Designing an antibody Fv against a STAS domain-containing protein

The target is a STAS domain-containing protein from Planctomycetaceae: MYSCNKQGAISIIEGTDALALDYLEEIGGLFDECLNSGQPKIVFSFKNTPLVDSAGLEWLLDALEKCLISGGNLKLAAPNPLCEDILRITGFLSRFEVYPDTLSAVGSYTR

The starting Fv, with its heavy chain (HC) and light chain (LC) each numbered sequentially: VH: EVQLQQSGAELVRAGSSVKMSCKASGYISTRSYFNWVKQRPGQGLEWIGYISPSRGKTKYNEKFKGKTTLTVDKSSSTAYMQLRSLTSEDSAVYFCARWNGYLFLDPVTYWGQGTTLTVSS VL: DIQMTQTTSSLSASLGDRVTISCRASQDVLNFVNWYQQKPDGTVSLLIYYAKFLQSGVPSRFSGSGSGTDYSLTISNLEQEDIATYFCQQFRRGTLTFGGGTKLEIK

Backbone model:
């Protein structure tokens, strides 16, 4: 189950299911709702996300591109050690701003 | 240790349907997908599609949409592939393979022994 | 559709040789590439996953390399048991396509 919550102009997407093929339609729908007018400021929080697969990684790249085209950004927060390792060995850590917790990622938009 | 046991060889008439099975034994993650692959004699491997046992989500190679139906019985860890409207072009060996979308975490991919299908006129 | 091309369909080599089998993708596949071995009896097994990682139980004389659109499988110190057909396979975007295969024979 995923949800999108707002903190000011910042949208936070988080859930308890894997960032994986089976769940991407749900996650994509929430992202599209957060991708509104203006400059999107989005955080994807891995706080309770147990795993990410290759489809999830590809979704992250596509989502980042959509944000950047609109003058915004997609930042990642709170990957568990396993998700962080996956992001590292696939080279995805260098493609995103990654924060140790959700509050840090949110705060980065106001500095 | 994981093993994939596929159903036995089939000899069927053109125009009919066939349903073959792939049973997993041993521990397999419920997030692992069943993939099906076709190989005609003397030819290479051609991906047919996959099914996720956790949510029943399928994806098909466009070439095989309408020809195939993939199903899974989660309680018996068995995947099924039905081929309909059989022609001689469907004569091949059909493999099932369990492949995790999380290859980095579960690097083991298991292939079944293959099911030989012969379609007679 | 992402096409995978193995331009060499058949390769002959001697025991002890180092052989390299090439595979080219029609577009960037982000190292989402596997290599499979099919023995003459029809048995298929995974050798290399994510372009470069060796599957458990596979001899260390097998290695994978590449990035972007160009990938290769190398077998050092060729042995009799390596007689097989080798396939590359991409899995980007949730679709799977195989190369046409390279049949390896020993002189």
């Amino acid at each position: 189950m995923y949800s999108c919550n707002k903190q000011g102009a910042i949208s936070i997407i988080e859930g308890t299911d894997a960032l994986a093929l089976d769940y991407l339609e749900e996650i994509g729908g929430l992202f599209d709702e957060c991708l509104n007018s203006g400059q999107p400021k989005i955080v994807f929080s891995f706080k309770n996300t147990p795993l990410v697969d290759s489809a999830g990684l590809e979704w992250l790249l596509d989502a980042l591109e959509k944000c950047l085209i609109s003058g915004g950004n997609l930042k990642l927060a709170a990957p568990n050690p396993l998700c962080e390792d996956i992001l590292r060995i696939t080279g995805f850590l260098s493609r995103f701003e990654v924060y140790p917790d959700t509050l840090s990622a949110v705060g980065s938009y106001t500095r | 240790e994981v093993q994939l046991q596929q159903s036995g060889a089939e000899l069927v008439r053109a125009g009919s349907s066939v349903k073959m099975s792939c049973k997993a034994s041993g521990y397999i993650s419920t997030r692992s997908y069943f993939n099906w692959v076709k190989q005609r004699p003397g030819q290479g491997l051609e991906w047919i599609g996959y099914i996720s046992p956790s949510r029943g989500k399928t994806k098909y190679n466009e070439k095989f949409k309408g020809k195939t139906t993939l199903t899974v019985d989660k309680s018996s860890s068995t995947a099924y592939m039905q081929l309909r409207s059989l022609t001689s072009e469907d004569s091949a060996v059909y493999f099932c393979a369990r492949w995790n979308g999380y290859l980095f975490l579960d690097p083991v991919t298991y292939w079944g022994q293959g099911t030989t299908l012969t379609v007679s006129s | 559709d992402i096409q995978m091309t193995q331009t060499t369909s058949s390769l002959s080599a001697s025991l002890g040789d180092r052989v390299t089998i090439s595979c080219r993708a029609s577009q960037d596949v982000l190292n989402f590439v596997n290599w499979y071995q099919q023995k003459p009896d029809g048995t298929v097994s995974l050798l290399i996953y994510y372009a470069k990682f060796l599957q458990s139980g596979v001899p260390s004389r097998f290695s994978g390399s590449g990035s972007g659109t160009d990938y290769s499988l190398t077998i050092s110190n060729l042995e009799q048991e390596d007689i097989a057909t080798y396939f590359c396979q991409q899995f980007r975007r949730g679709t799977l396509t195989f190369g046409g295969g390279t049949k390896l024979e020993i002189k």

All structures and binding effects here are predicted from computer models, not measured.

Trial 1. Could LC F32Y with LC R92V weaken the interaction with the target? Result: Yes, it is predicted to weaken it greatly. In the starting design, LC F32 in CDR-L1 rests against target S54 and E58, while LC R92 in CDR-L3 forms a salt bridge with E58. The variant has no reliable modelled pose. Valine cannot pair with an acid and tyrosine adds a hydroxyl to be accommodated, so either edit could be responsible.

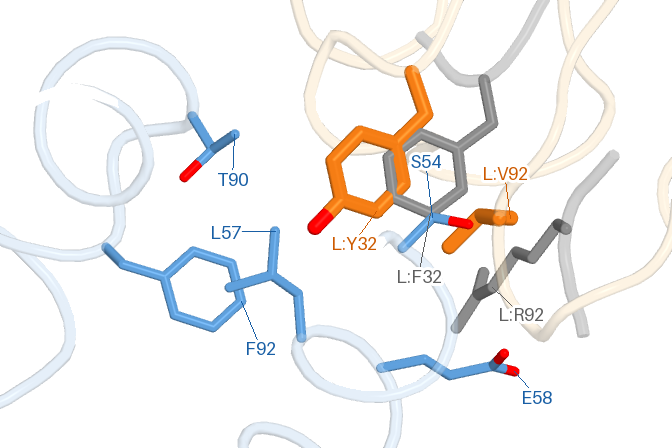
LC F32Y and R92V near target S54, L57 and E58, with old side chains gray, new ones orange and target residues blue. These views use one predicted model apiece and draw its polar contacts as dashes; some don't hold up in repeat predictions, and the text doesn't count them.

Trial 2. Can HC K57F, G101S and Y102L with LC Y50Q be regarded as beneficial for engaging the target? Result: No, the set is predicted to be highly detrimental. In the parent sequence, HC K57 touches target D22 and LC Y50 touches target T90. In CDR-H3, HC G101 makes a backbone hydrogen bond with target S54, and Y102 covers target L51 and D53. No convincing complex emerges for the variant. Replacing glycine may restrict the loop's backbone, but the four edits cannot be judged separately.

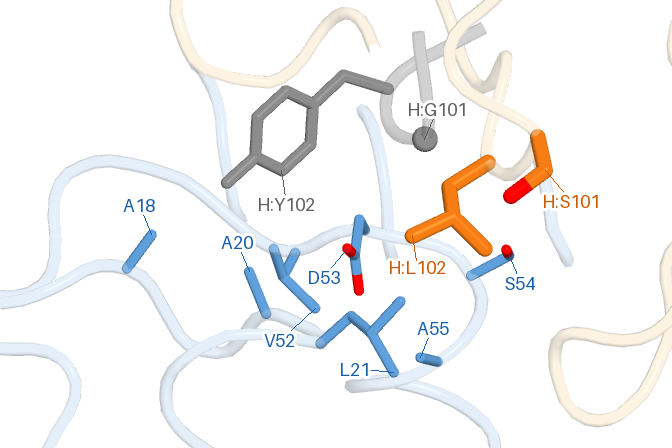
HC Y102L and G101S laid onto the parent's pose, near target L21, D53 and S54.

Trial 3. Does combining HC Y33D, HC S54R and LC Y50F weaken or strengthen the association? Result: It weakens it sharply in the prediction. The parent's HC Y33 in CDR-H1 lies against target L21, HC S54 hydrogen-bonds to target D22, and LC Y50 meets target T90. The variant's placement is uncertain. Plausibly, aspartate is a poor neighbour for a leucine and another acid, and arginine may not fit where a small serine does.

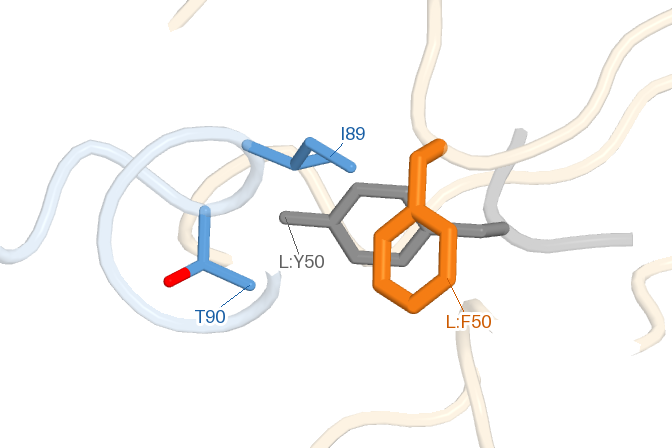
LC Y50F beside target I89 and T90.

Trial 4. Would a variant with HC R55K, T58A and Y102L bind less well than the parent sequence? Result: No, it is expected to bind about as well. In CDR-H2, HC K55 keeps arginine's contact with target D22 but not with Y23, and HC position 58 has no lasting contact either way. HC L102 covers target L51 and D53 as tyrosine does, suggesting that the aromatic ring is dispensable. The starting design remains the parent.

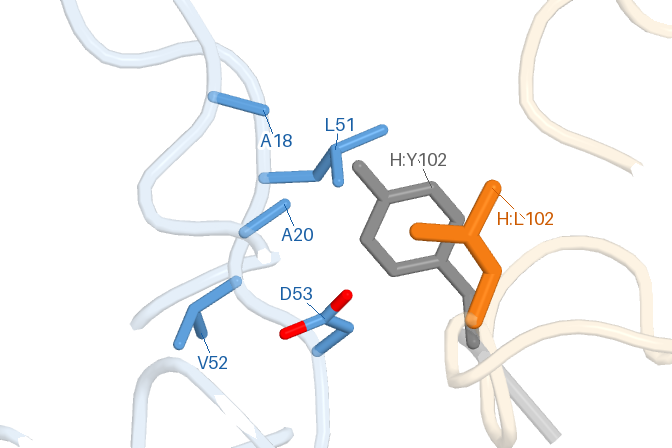
HC Y102L near target L51, V52 and D53.

Trial 5. With HC R55K, HC Y102L and LC Q55H, would the binder hold the target more firmly? Result: Yes, the prediction is a firmer hold, and all three edits are carried forward. HC K55 now hydrogen-bonds to the backbone of target D22. HC L102 leaves target L51, stays against D53 and makes a backbone-to-backbone hydrogen bond with target S54. These bonds may outweigh HC L105 losing touch with target L82. LC position 55 makes no sustained contact before or after, so the contacts do not explain why the same two HC edits settle differently than in trial 4.

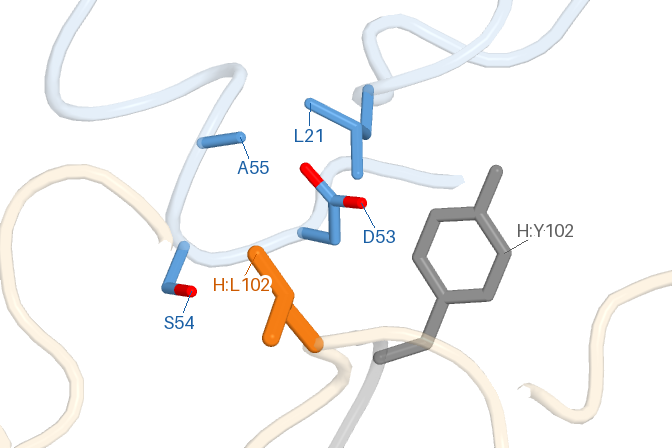
HC Y102L near target L21, D53 and S54, with the old binder laid onto the new pose.

Trial 6. Where does HC Y33R land relative to the parent sequence? Result: Below it, with weaker predicted binding, so it is not kept. In this parent, HC Y33 lies against target L21 and hydrogen-bonds to D22. Arginine keeps the L21 contact but forms no bond with D22. In these surroundings, the edit appears to give up a polar interaction and bring in a charge without a partner.

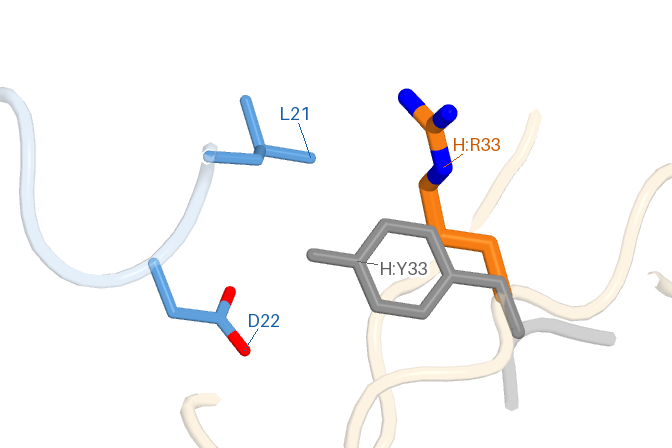
HC Y33R beside target L21 and D22.

Trial 7. Could HC R31Y, HC L105T and LC F91H weaken the interaction? Result: Yes, a severe weakening is predicted. The parent's HC R31 touches target L51, HC L105 touches target I86, and LC F91 sits against target S54. The model cannot place the variant with confidence. Threonine and histidine both make nonpolar contact residues more polar, which may be costly, though no edit is isolated.

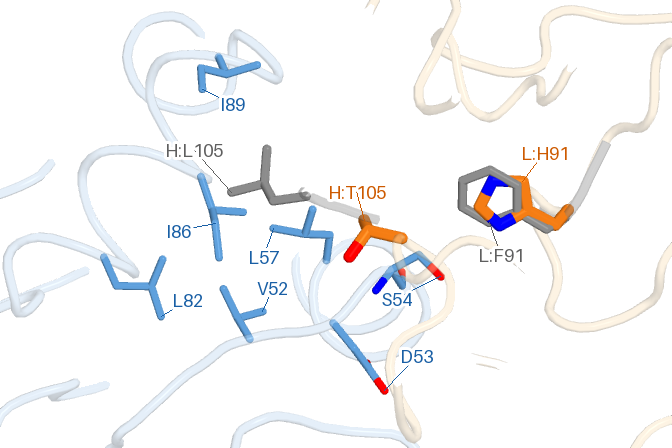
HC L105T and LC F91H laid onto the parent's pose, near target S54, L82 and I86.

Trial 8. Can LC L30V, F53H, R92A and R93E be regarded as beneficial? Result: No, together they are computed to be very detrimental. In the parent, LC L30 grazes target E58 and L61, and LC F53 meets target I89. LC R92 and R93 both form salt bridges with target E58, and R93 also pairs with D62. No dependable pose is found. Removing both positive charges and bringing a glutamate toward two acids is a likely cause.

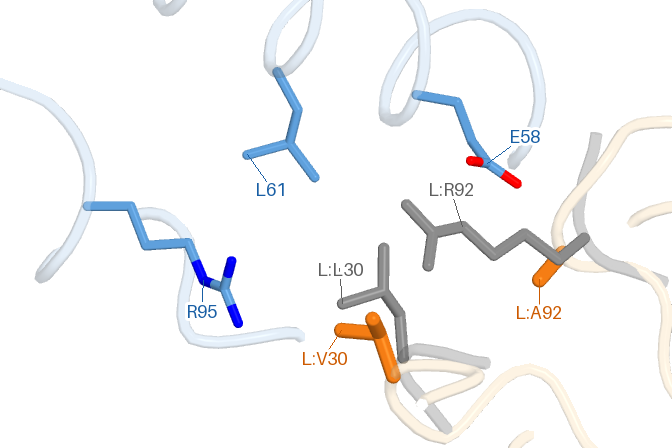
LC L30V and R92A laid onto the parent's pose, near target E58 and L61.

Trial 9. Does HC K55H with LC F32Y and R93K weaken or strengthen the association? Result: The model has it weakening substantially. The edits replace the lysine bonded to the backbone of target D22, the phenylalanine against target S54 and E58, and the arginine bridging E58 and D62. The variant finds no well-defined position. Lysine keeps the charge at LC 93 but may not span two acids as arginine does. LC F32Y also recurs from trial 1, again with other edits.

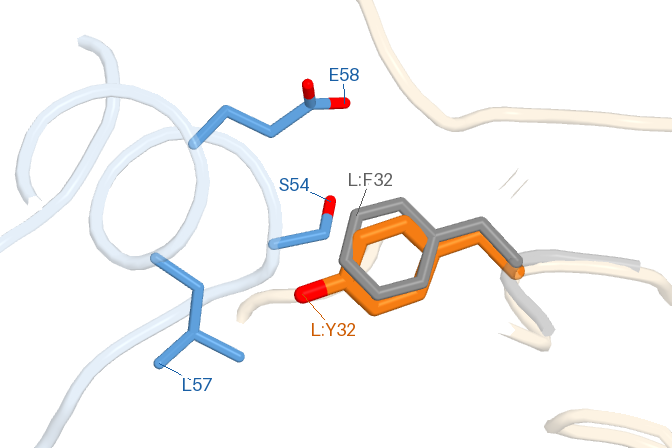
LC F32Y laid onto the parent's pose, near target S54, L57 and E58.

Trial 10. Would HC K55R, L102P and L105I with LC F53M bind less well than the parent sequence? Result: Yes, far less well, by prediction. The parent's HC K55 and L102 bond to the backbone at target D22 and S54, respectively, while HC L105 and LC F53 contact target I86 and I89. The variant's binding mode is unresolved. Proline is a natural suspect, since it lacks a backbone NH and constrains the loop where it meets target S54.

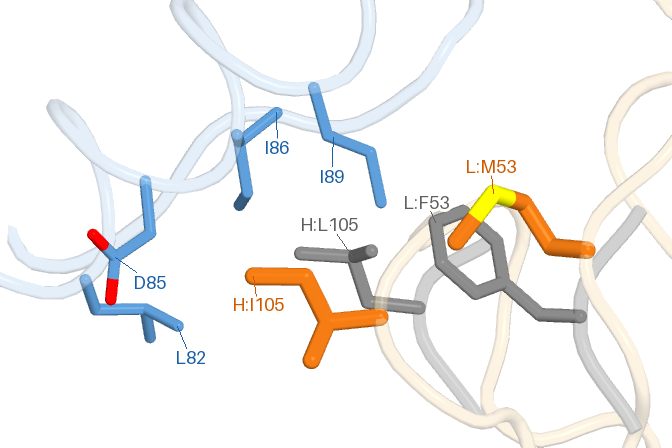
HC L105I and LC F53M near target L82, I86 and I89.

Trial 11. Would HC F104I give a firmer hold on the target? Result: Yes, a firmer one is predicted, and the edit joins the parent sequence. At this CDR-H3 position, isoleucine touches the same target residues as phenylalanine: S54, L57, I86 and T90. LC F91 also gains a hydrogen bond to target S54, involving backbone. The smaller, branched side chain probably fits this largely nonpolar patch between helices better and lets its neighbours settle.

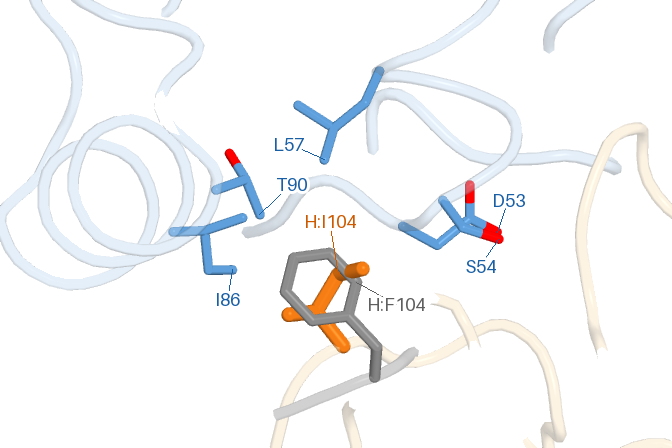
HC F104I among target S54, L57, I86 and T90.

Trial 12. Where do HC W99V, L105I and V108E with LC N31S land relative to the parent sequence? Result: Above it in predicted binding, and all four are retained. HC I105 reaches both target L82 and I86, where leucine reaches only I86, although the LC F91 hydrogen bond to target S54 disappears. The other three positions have no persistent target contact before or after. Wider nonpolar coverage may explain the gain, but indirect effects on loop shape could also contribute.

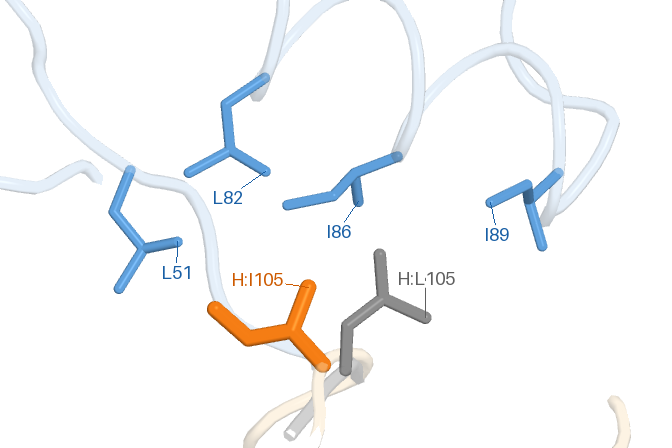
HC L105I near target L82, I86 and I89.

Trial 13. Could LC L30I, F32H and F91T weaken the interaction? Result: Yes, the predicted loss is large. In the parent, LC F32 and F91 both lie against target S54, and LC F32 and, faintly, L30 touch E58. The variant docks differently: LC I30 meets target L35 and N36, LC H32 only brushes target D32, L35 and K66, and LC T91 has no stable contact. The two phenyl rings may help hold the light chain at its original site.

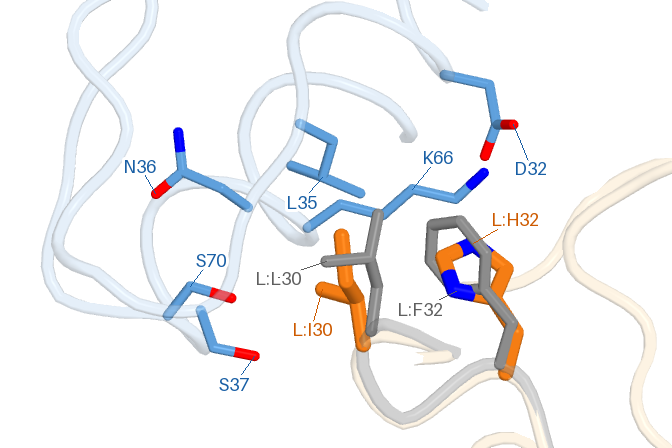
LC F32H and L30I near target D32, L35, N36 and K66, with the old binder laid onto the new pose.

Trial 14. Can HC Y33R with HC K57L be regarded as beneficial? Result: Yes, the pair is predicted to be beneficial, and both edits are carried forward. Like the parent's tyrosine, HC R33 touches target L21, but it also forms a salt bridge with D22. HC position 57 trades lysine's salt bridge with target E25 for leucine's contacts with L21 and D22, and HC K55 regains its bond to the D22 backbone. Y33R alone loses ground in trial 6, so its value seems to depend on context. The nearby leucine may help arginine reach D22, though the parent has also changed since then.

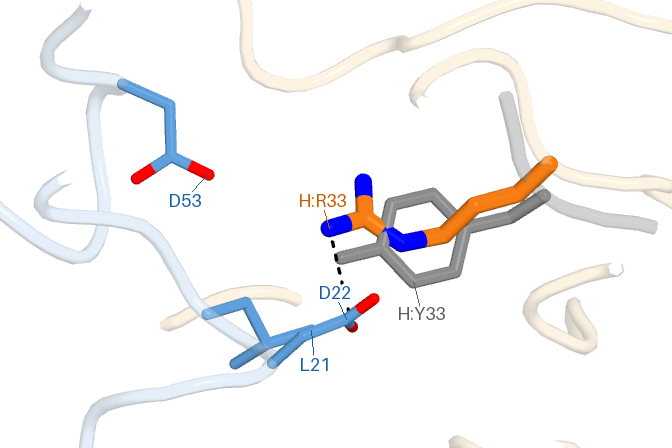
HC Y33R near target L21, D22 and D53.

Trial 15. Does HC L102I with HC I105M and LC R92Y weaken or strengthen the association? Result: It is modelled as weakening it greatly. HC I102 touches target L51 and I86, abandoning leucine's contacts with L21 and D53 and its hydrogen bonds to S54. HC M105 keeps target I86 but swaps L82 for I89. LC Y92 still touches target E58, without the salt bridge. The bonds from HC R33 and K55 to target D22 also vanish, as does the HC L57 contact with L21, suggesting that the disturbance spreads between loops.

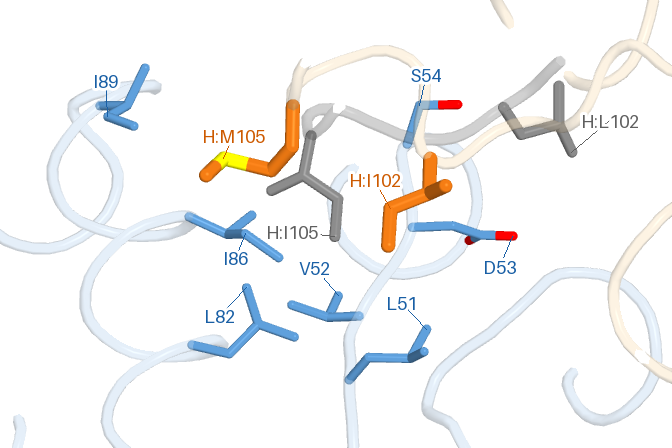
HC L102I and I105M near target L51, D53, S54, L82, I86 and I89.

Trial 16. Would HC L57Q with LC F32L bind less well than the parent sequence? Result: Yes, it is expected to bind much less well. HC Q57 loses leucine's contacts with target L21 and D22, and LC L32 keeps target S54 but loses E58. The pose shifts, and HC R33, S52 and K55 all lose their bonds to target D22. Either replaced side chain may help brace the binder in place.

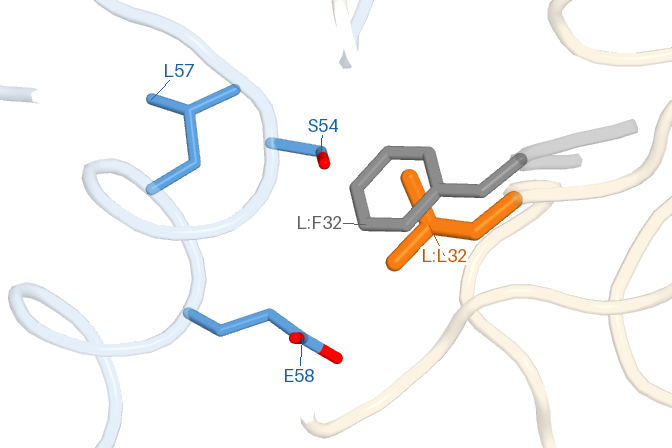
LC F32L near target S54, L57 and E58.

The best design comes from trial 14, with a confidently modelled interface and far better predicted binding than the start. It carries HC Y33R, R55K, K57L, W99V, Y102L, F104I, L105I and V108E, plus LC N31S and Q55H.

Its sequence is: VH: EVQLQQSGAELVRAGSSVKMSCKASGYISTRSRFNWVKQRPGQGLEWIGYISPSKGLTKYNEKFKGKTTLTVDKSSSTAYMQLRSLTSEDSAVYFCARVNGLLIIDPETYWGQGTTLTVSS VL: DIQMTQTTSSLSASLGDRVTISCRASQDVLSFVNWYQQKPDGTVSLLIYYAKFLHSGVPSRFSGSGSGTDYSLTISNLEQEDIATYFCQQFRRGTLTFGGGTKLEIK

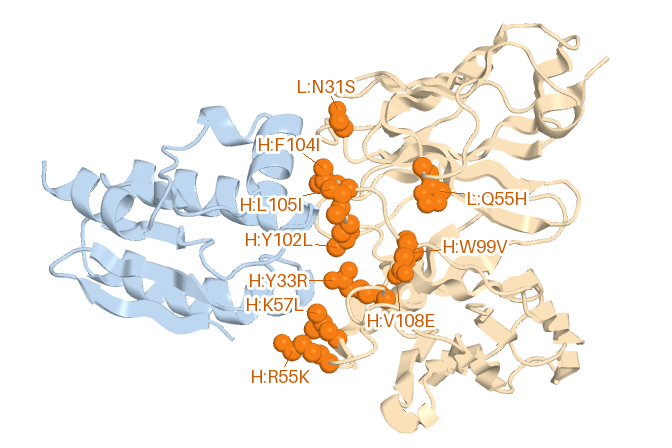
The whole final complex, with the target pale blue, the binder pale orange and side chains that differ from the start as orange spheres.

What does this target want from a binder? At target L21 and D22, the predictions favor nonpolar cover from HC Y50 and L57 together with polar partners for D22, namely HC R33, S52 and K55. Arginine at HC 33 is favored only in the setting where it forms its salt bridge. At target D53 and S54, they favor leucine at HC 102, with the loop's backbone positioned for hydrogen bonding.

On the largely nonpolar patch of target L57, L82, I86, I89 and T90, they favor isoleucine at HC 104 and 105, flanked by aromatic LC Y50 and F53. HC F104I is the only gain traced to a single edit. Along the helix bearing target S54, E58 and D62, they favor keeping phenylalanine at LC 32 and 91 and arginine at LC 92 and 93.

The predictions argue against removing or reversing those LC charges, replacing those rings, putting polar residues at HC 57 or 105, and placing serine at HC 101 or proline or isoleucine at HC 102. Each of these cautions comes from combined edits, so the share of any one substitution remains uncertain.